Client: Which surface of the target does this 92-residue minibinder cover? The target is an HTH LytTR-type domain-containing protein from Lachnospiraceae, or possibly one domain of it.

Target sequence: MRVRIQHVEEKKQEEALLRLTGEDVCSAGLKEYIETDSWRMVSLSCRKGGEIHRVKSSEIFYVESVQEVQLIHAEGDVLETRERLYVLEKMLPSSFLRISRSVILNLDRVKRYRPLINGLMEVKLENGELVYISRKYLREVRDRILDNRNEGGISDDKDKHQE

Starting binder: GPELPARDVWILWEFYVRFNRPYNEFLRARARGEPSVERLRRVLRKMRRTRRRAQRFAARKGYRDHSQFQEAFRSMERSIREVLAVLRRLEQ

Consultant: Mainly through its first helix, the binder covers the target's strands and loop from Arg112 to Met121, a helical face from Leu138 to Leu146, and part of the tail beyond. All structures and binding outcomes here are computational estimates, with no measurement behind them.

Client: The first trial puts leucine in place of Phe57, in the binder's second helix. What happens?

Consultant: The variant is expected to be a much weaker binder than the starting design. Phe57 only grazes target Gly152, and with leucine no reliable binding arrangement emerges. So faint a contact does not explain the loss.

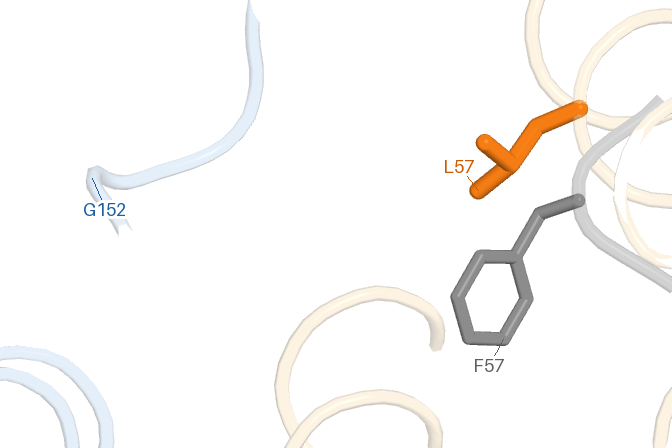
Leucine in place of binder Phe57 near target Gly152, with the old side chain gray, the new one orange and the target blue. These views use one predicted model apiece and draw its polar contacts as dashes; the text counts only contacts that most of the models share.

Client: And tyrosine in place of Phe57?

Consultant: A weaker binder is expected, though the drop is smaller. Tyrosine makes no lasting target contact. Perhaps the ring supports the binder's own fold, and tyrosine mimics it better than leucine does. Phe57 stays.

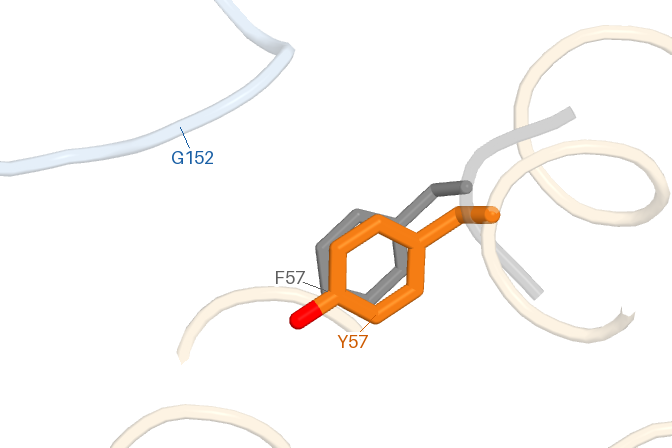
Tyrosine in place of binder Phe57, with target Gly152.

Client: What about arginine in place of Asn20, in the first helix?

Consultant: Predicted binding is about the same. Asparagine's hydrogen bond to the backbone of target Ile117 gives way to contact with target Asn118, while binder Val9 picks up target Arg114. The starting design remains the current lead.

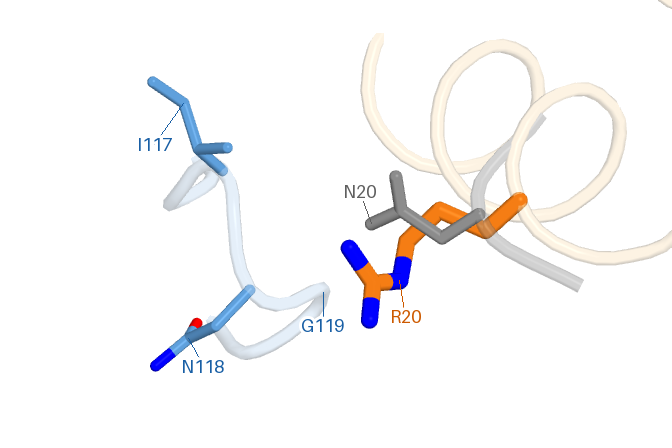
Arginine in place of binder Asn20, beside target Ile117, Asn118 and Gly119.

Client: How does glutamate in place of Trp10, in the same helix, fare?

Consultant: It is expected to make a far weaker binder. Trp10 nestles among target Tyr113, Met121, Ile133, Leu138, Val141, Arg142 and Ile145, whereas the glutamate variant cannot be placed with confidence. A short, charged side chain probably suits this largely hydrophobic pocket poorly.

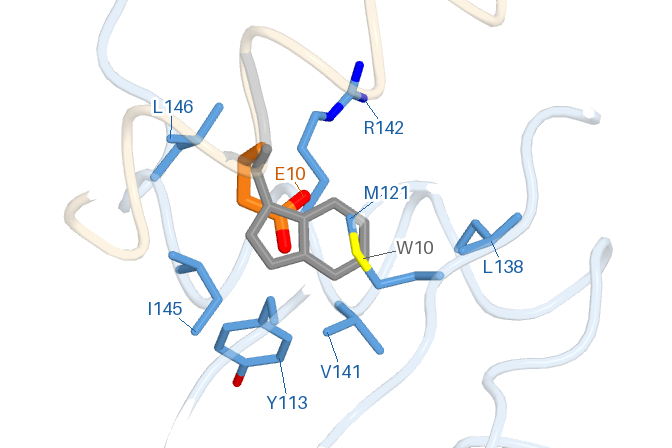
Glutamate in place of binder Trp10, overlaid on the earlier pose among target residues including Tyr113, Met121 and Leu138.

Client: And isoleucine in place of Val43, in the second helix?

Consultant: Expected binding hardly moves. Neither side chain keeps in touch with the target, and the mutation is not carried forward.

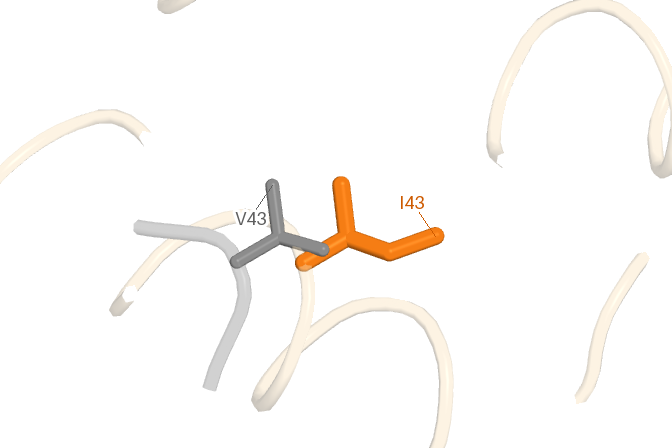
Isoleucine in place of binder Val43, with no target residue near enough to draw.

Client: What does histidine in place of Asn20 do?

Consultant: It is expected to bind about as well as the current lead. Histidine merely brushes target Ile117, and binder Gln68 gains contact with target Arg114. Asparagine's hydrogen bond again looks dispensable, but Asn20 is retained.

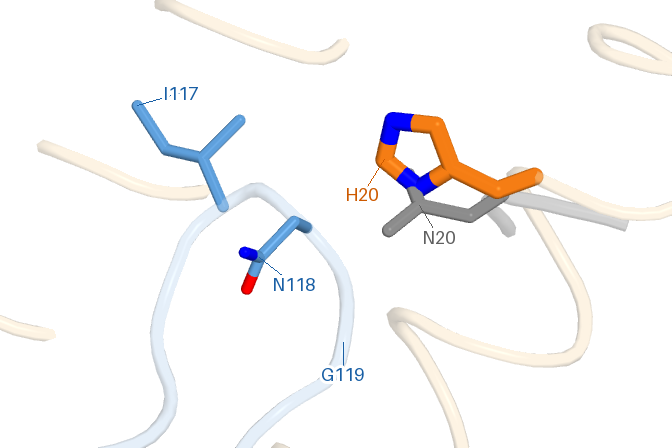
Histidine in place of binder Asn20, beside target Ile117, Asn118 and Gly119.

Client: How about tyrosine in place of Trp10?

Consultant: The prediction is a much weaker binder. Tryptophan bridges the target's strands and helix, while tyrosine yields no dependable complex. An aromatic ring alone seems insufficient, and the pocket probably needs the breadth of tryptophan's fused rings.

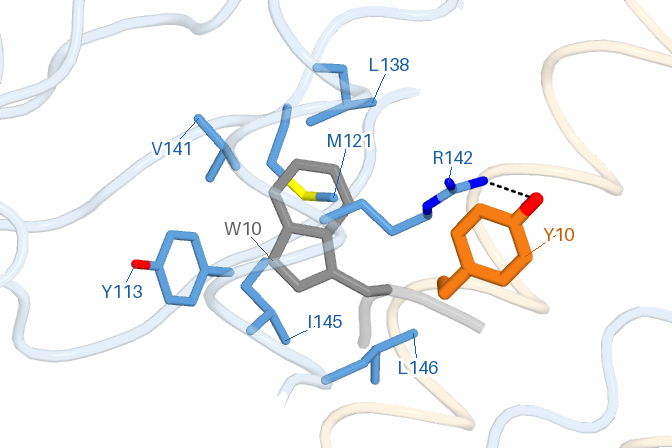
Tyrosine in place of binder Trp10, among target residues including Met121, Val141 and Ile145.

Client: What comes of isoleucine in place of Ala6, early in the first helix?

Consultant: This is expected to be a stronger binder, and it becomes the current lead. Alanine touches only target Tyr113, while isoleucine also reaches Ile145 and Arg149. The added nonpolar bulk may outweigh contacts lost elsewhere, those of binder Glu3, Arg7 and Trp10 with target Arg112, Leu146 and Tyr113, respectively.

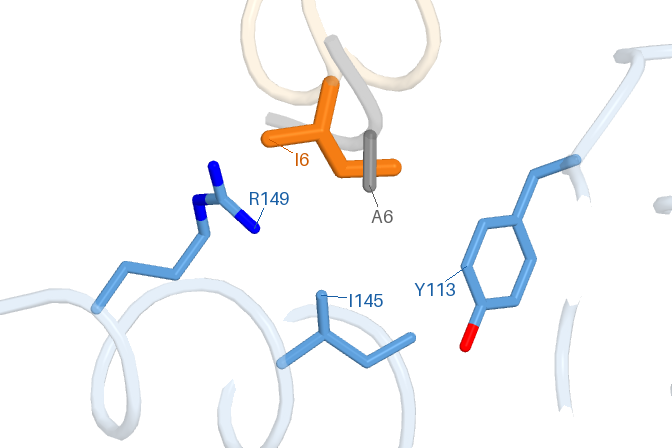
Isoleucine in place of binder Ala6, with target Tyr113, Ile145 and Arg149.

Client: And phenylalanine in place of Tyr16, farther along that helix?

Consultant: No real change in binding is predicted. Both rings lie against target Pro115, Leu116 and Ile117, suggesting that the hydroxyl adds little. The current lead stands.

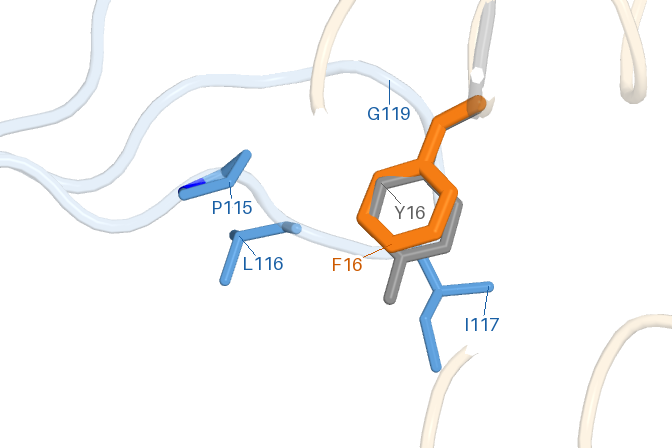
Phenylalanine in place of binder Tyr16 near target Pro115, Leu116 and Ile117, with the old binder overlaid on the new pose.

Client: What about aspartate in place of Ser75, in the third helix?

Consultant: That mutation is expected to give a weaker binder. Both residues touch target Ile117, and putting a charge against that nonpolar side chain may be costly. Binder Arg21 no longer sits near the like-charged target Arg139, but any relief appears insufficient.

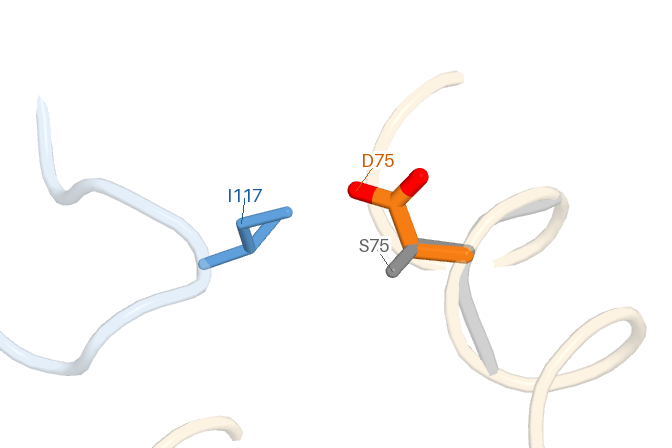
Aspartate in place of binder Ser75 near target Ile117, with the old binder overlaid on the new pose.

Client: How does leucine in place of Tyr16 turn out?

Consultant: A stronger binder is expected, so Leu16 joins Ile6 in the current lead. Leucine keeps contact with target Pro115 and Ile117 but gives up Leu116. Its branched shape may fit this nonpolar patch better than either ring, though the contacts alone do not explain the gain.

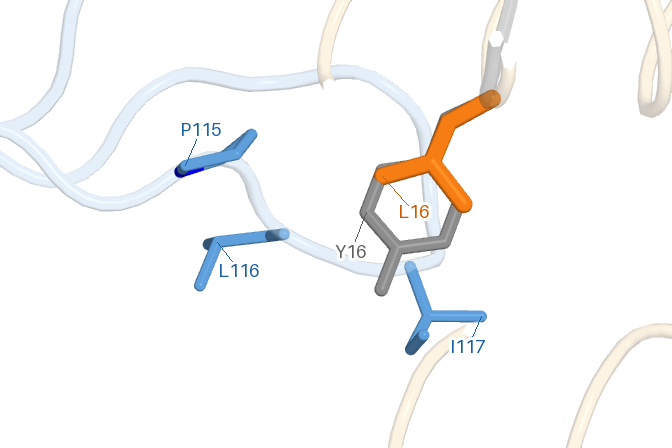
Leucine in place of binder Tyr16 near target Pro115, Leu116 and Ile117, with the old binder overlaid on the new pose.

Client: And lysine in place of Val9, in the first helix?

Consultant: The result is expected to be a far weaker binder. Valine rests against target Tyr113, Pro115 and Met121. Lysine adds a hydrogen bond to that tyrosine's backbone but loses the methionine, and binder Gln68 loses target Arg114. A long, charged chain is probably hard to accommodate here.

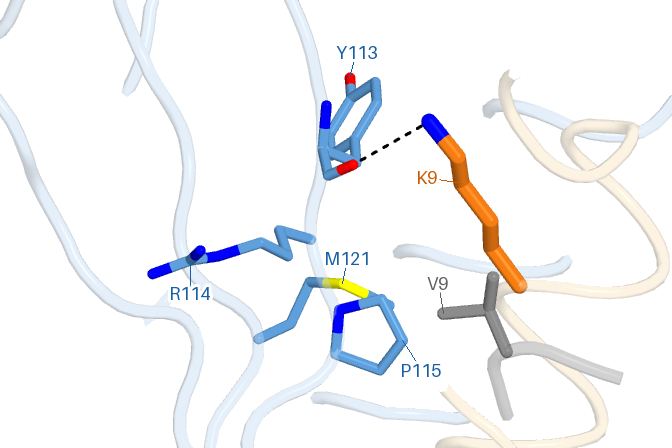
Lysine in place of binder Val9, with target Tyr113, Arg114, Pro115 and Met121.

Client: What happens with valine in place of Ile6?

Consultant: It is expected to be a comparable binder. Valine keeps target Tyr113 without reaching Ile145, so a branched nonpolar group against the tyrosine may be enough. Ile6 stays.

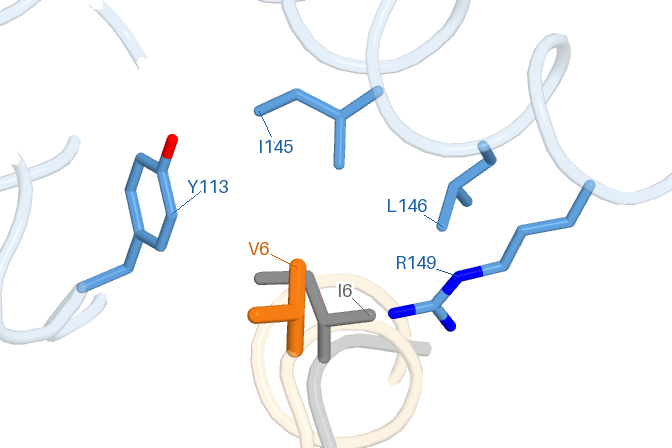
Valine in place of binder Ile6, with target Tyr113, Ile145, Leu146 and Arg149.

Client: And glycine in place of Val9?

Consultant: This trial points to a much weaker binder in the predictions. Glycine loses target Tyr113 and only skims Pro115 and Met121. Binder Ile6 and Leu16 lose target Ile145 and Pro115, respectively, although binder Trp10 and Ile11 gain target Tyr113 and Ile154. Glycine may both leave a gap and loosen the helix.

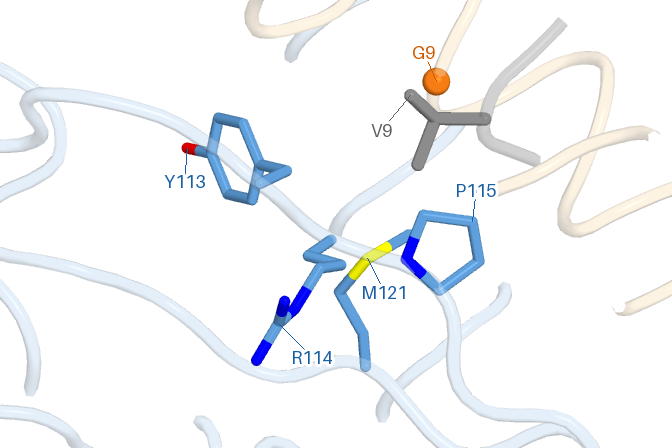
Glycine in place of binder Val9, with target Tyr113, Arg114, Pro115 and Met121.

Client: What about tyrosine in place of Val9?

Consultant: A far weaker binder is expected here too. Tyrosine keeps target Tyr113 and Pro115 but trades Met121 for Arg112, while binder Trp10 regains target Tyr113. The ring may be too bulky for the helix to sit well against the strand.

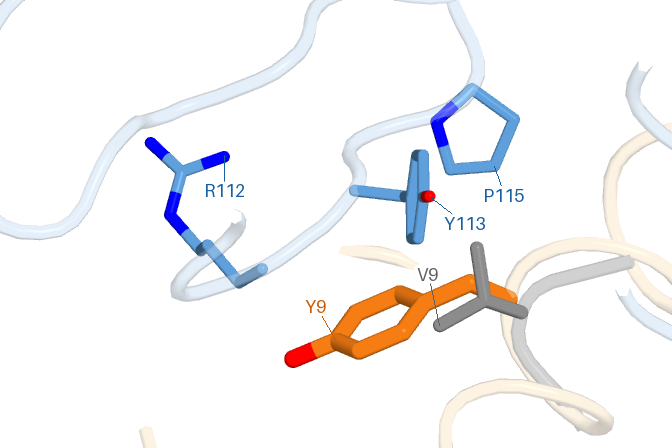
Tyrosine in place of binder Val9 near target Arg112, Tyr113 and Pro115, with the old binder overlaid on the new pose.

Client: How does tyrosine in place of Ser75 do?

Consultant: Predicted binding stays level, and serine is kept. Either residue touches target Ile117, so the site seems to tolerate bulk without rewarding it.

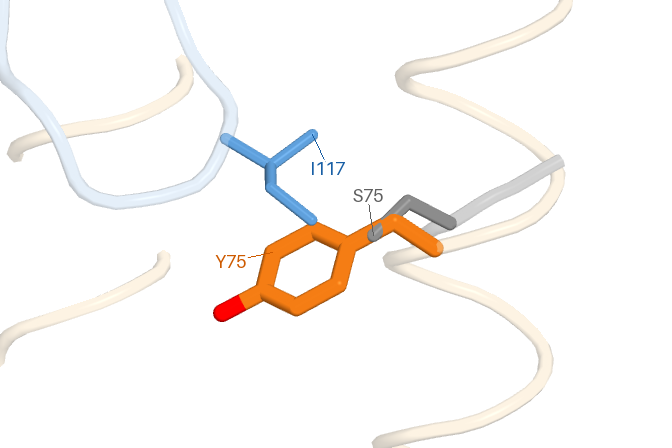
Tyrosine in place of binder Ser75, beside target Ile117.

Client: And alanine in place of Val9?

Consultant: This variant is expected to be a stronger binder and becomes the current lead. Alanine retains only target Tyr113. Binder Glu3 gains a salt bridge with target Arg112 and binder Trp10 regains target Tyr113, while binder Ile6 loses target Ile145. Alanine favors helices, and its methyl group may allow a close fit without glycine's flexibility.

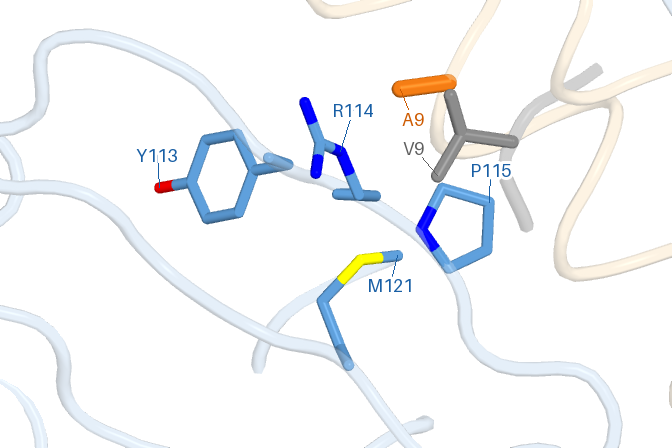
Alanine in place of binder Val9, with target Tyr113, Arg114, Pro115 and Met121.

Client: With Ala9 in the binder, what does tyrosine in place of Ser75 do?

Consultant: Once again, expected binding is essentially unchanged. Tyrosine meets target Ile117 just as serine does, and it is not adopted.

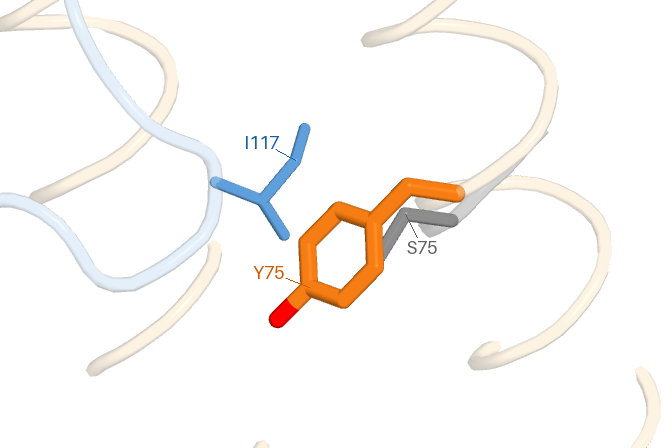
Tyrosine in place of Ser75 in the Ala9 binder, beside target Ile117.

Client: Which design comes out best overall?

Consultant: The one combining Ile6, Ala9 and Leu16. It is expected to be a much stronger binder than the starting design, and its interface is predicted with confidence.

Final binder: GPELPIRDAWILWEFLVRFNRPYNEFLRARARGEPSVERLRRVLRKMRRTRRRAQRFAARKGYRDHSQFQEAFRSMERSIREVLAVLRRLEQ

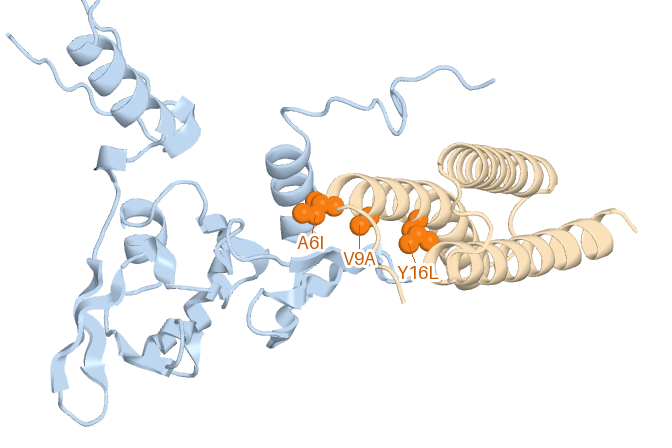
The final complex, with the target pale blue, the binder pale orange and the changed side chains Ile6, Ala9 and Leu16 as orange spheres.

Client: So what does this target want from a binder?

Consultant: The predictions favor a helix that sets Trp10 in the hydrophobic pocket between the target's strands and helix. Beside it, binder Trp13 lies against target Pro115, Met121 and Leu138 and hydrogen bonds to the backbone of target Gly119. Binder Glu14 pairs with target Arg142, and binder Glu3 with target Arg112 and Arg114, although no trial tests these glutamates or Trp13.

Around that core, they favor a branched nonpolar side chain at binder position 6 and a small alanine at 9, both against target Tyr113, with leucine at 16 against target Pro115 and Ile117. Binder positions 20 and 43 tolerate the replacements tried. The predictions argue against glycine, lysine or tyrosine at 9, aspartate at 75, and replacing either Trp10 or Phe57, even though the latter scarcely meets the target.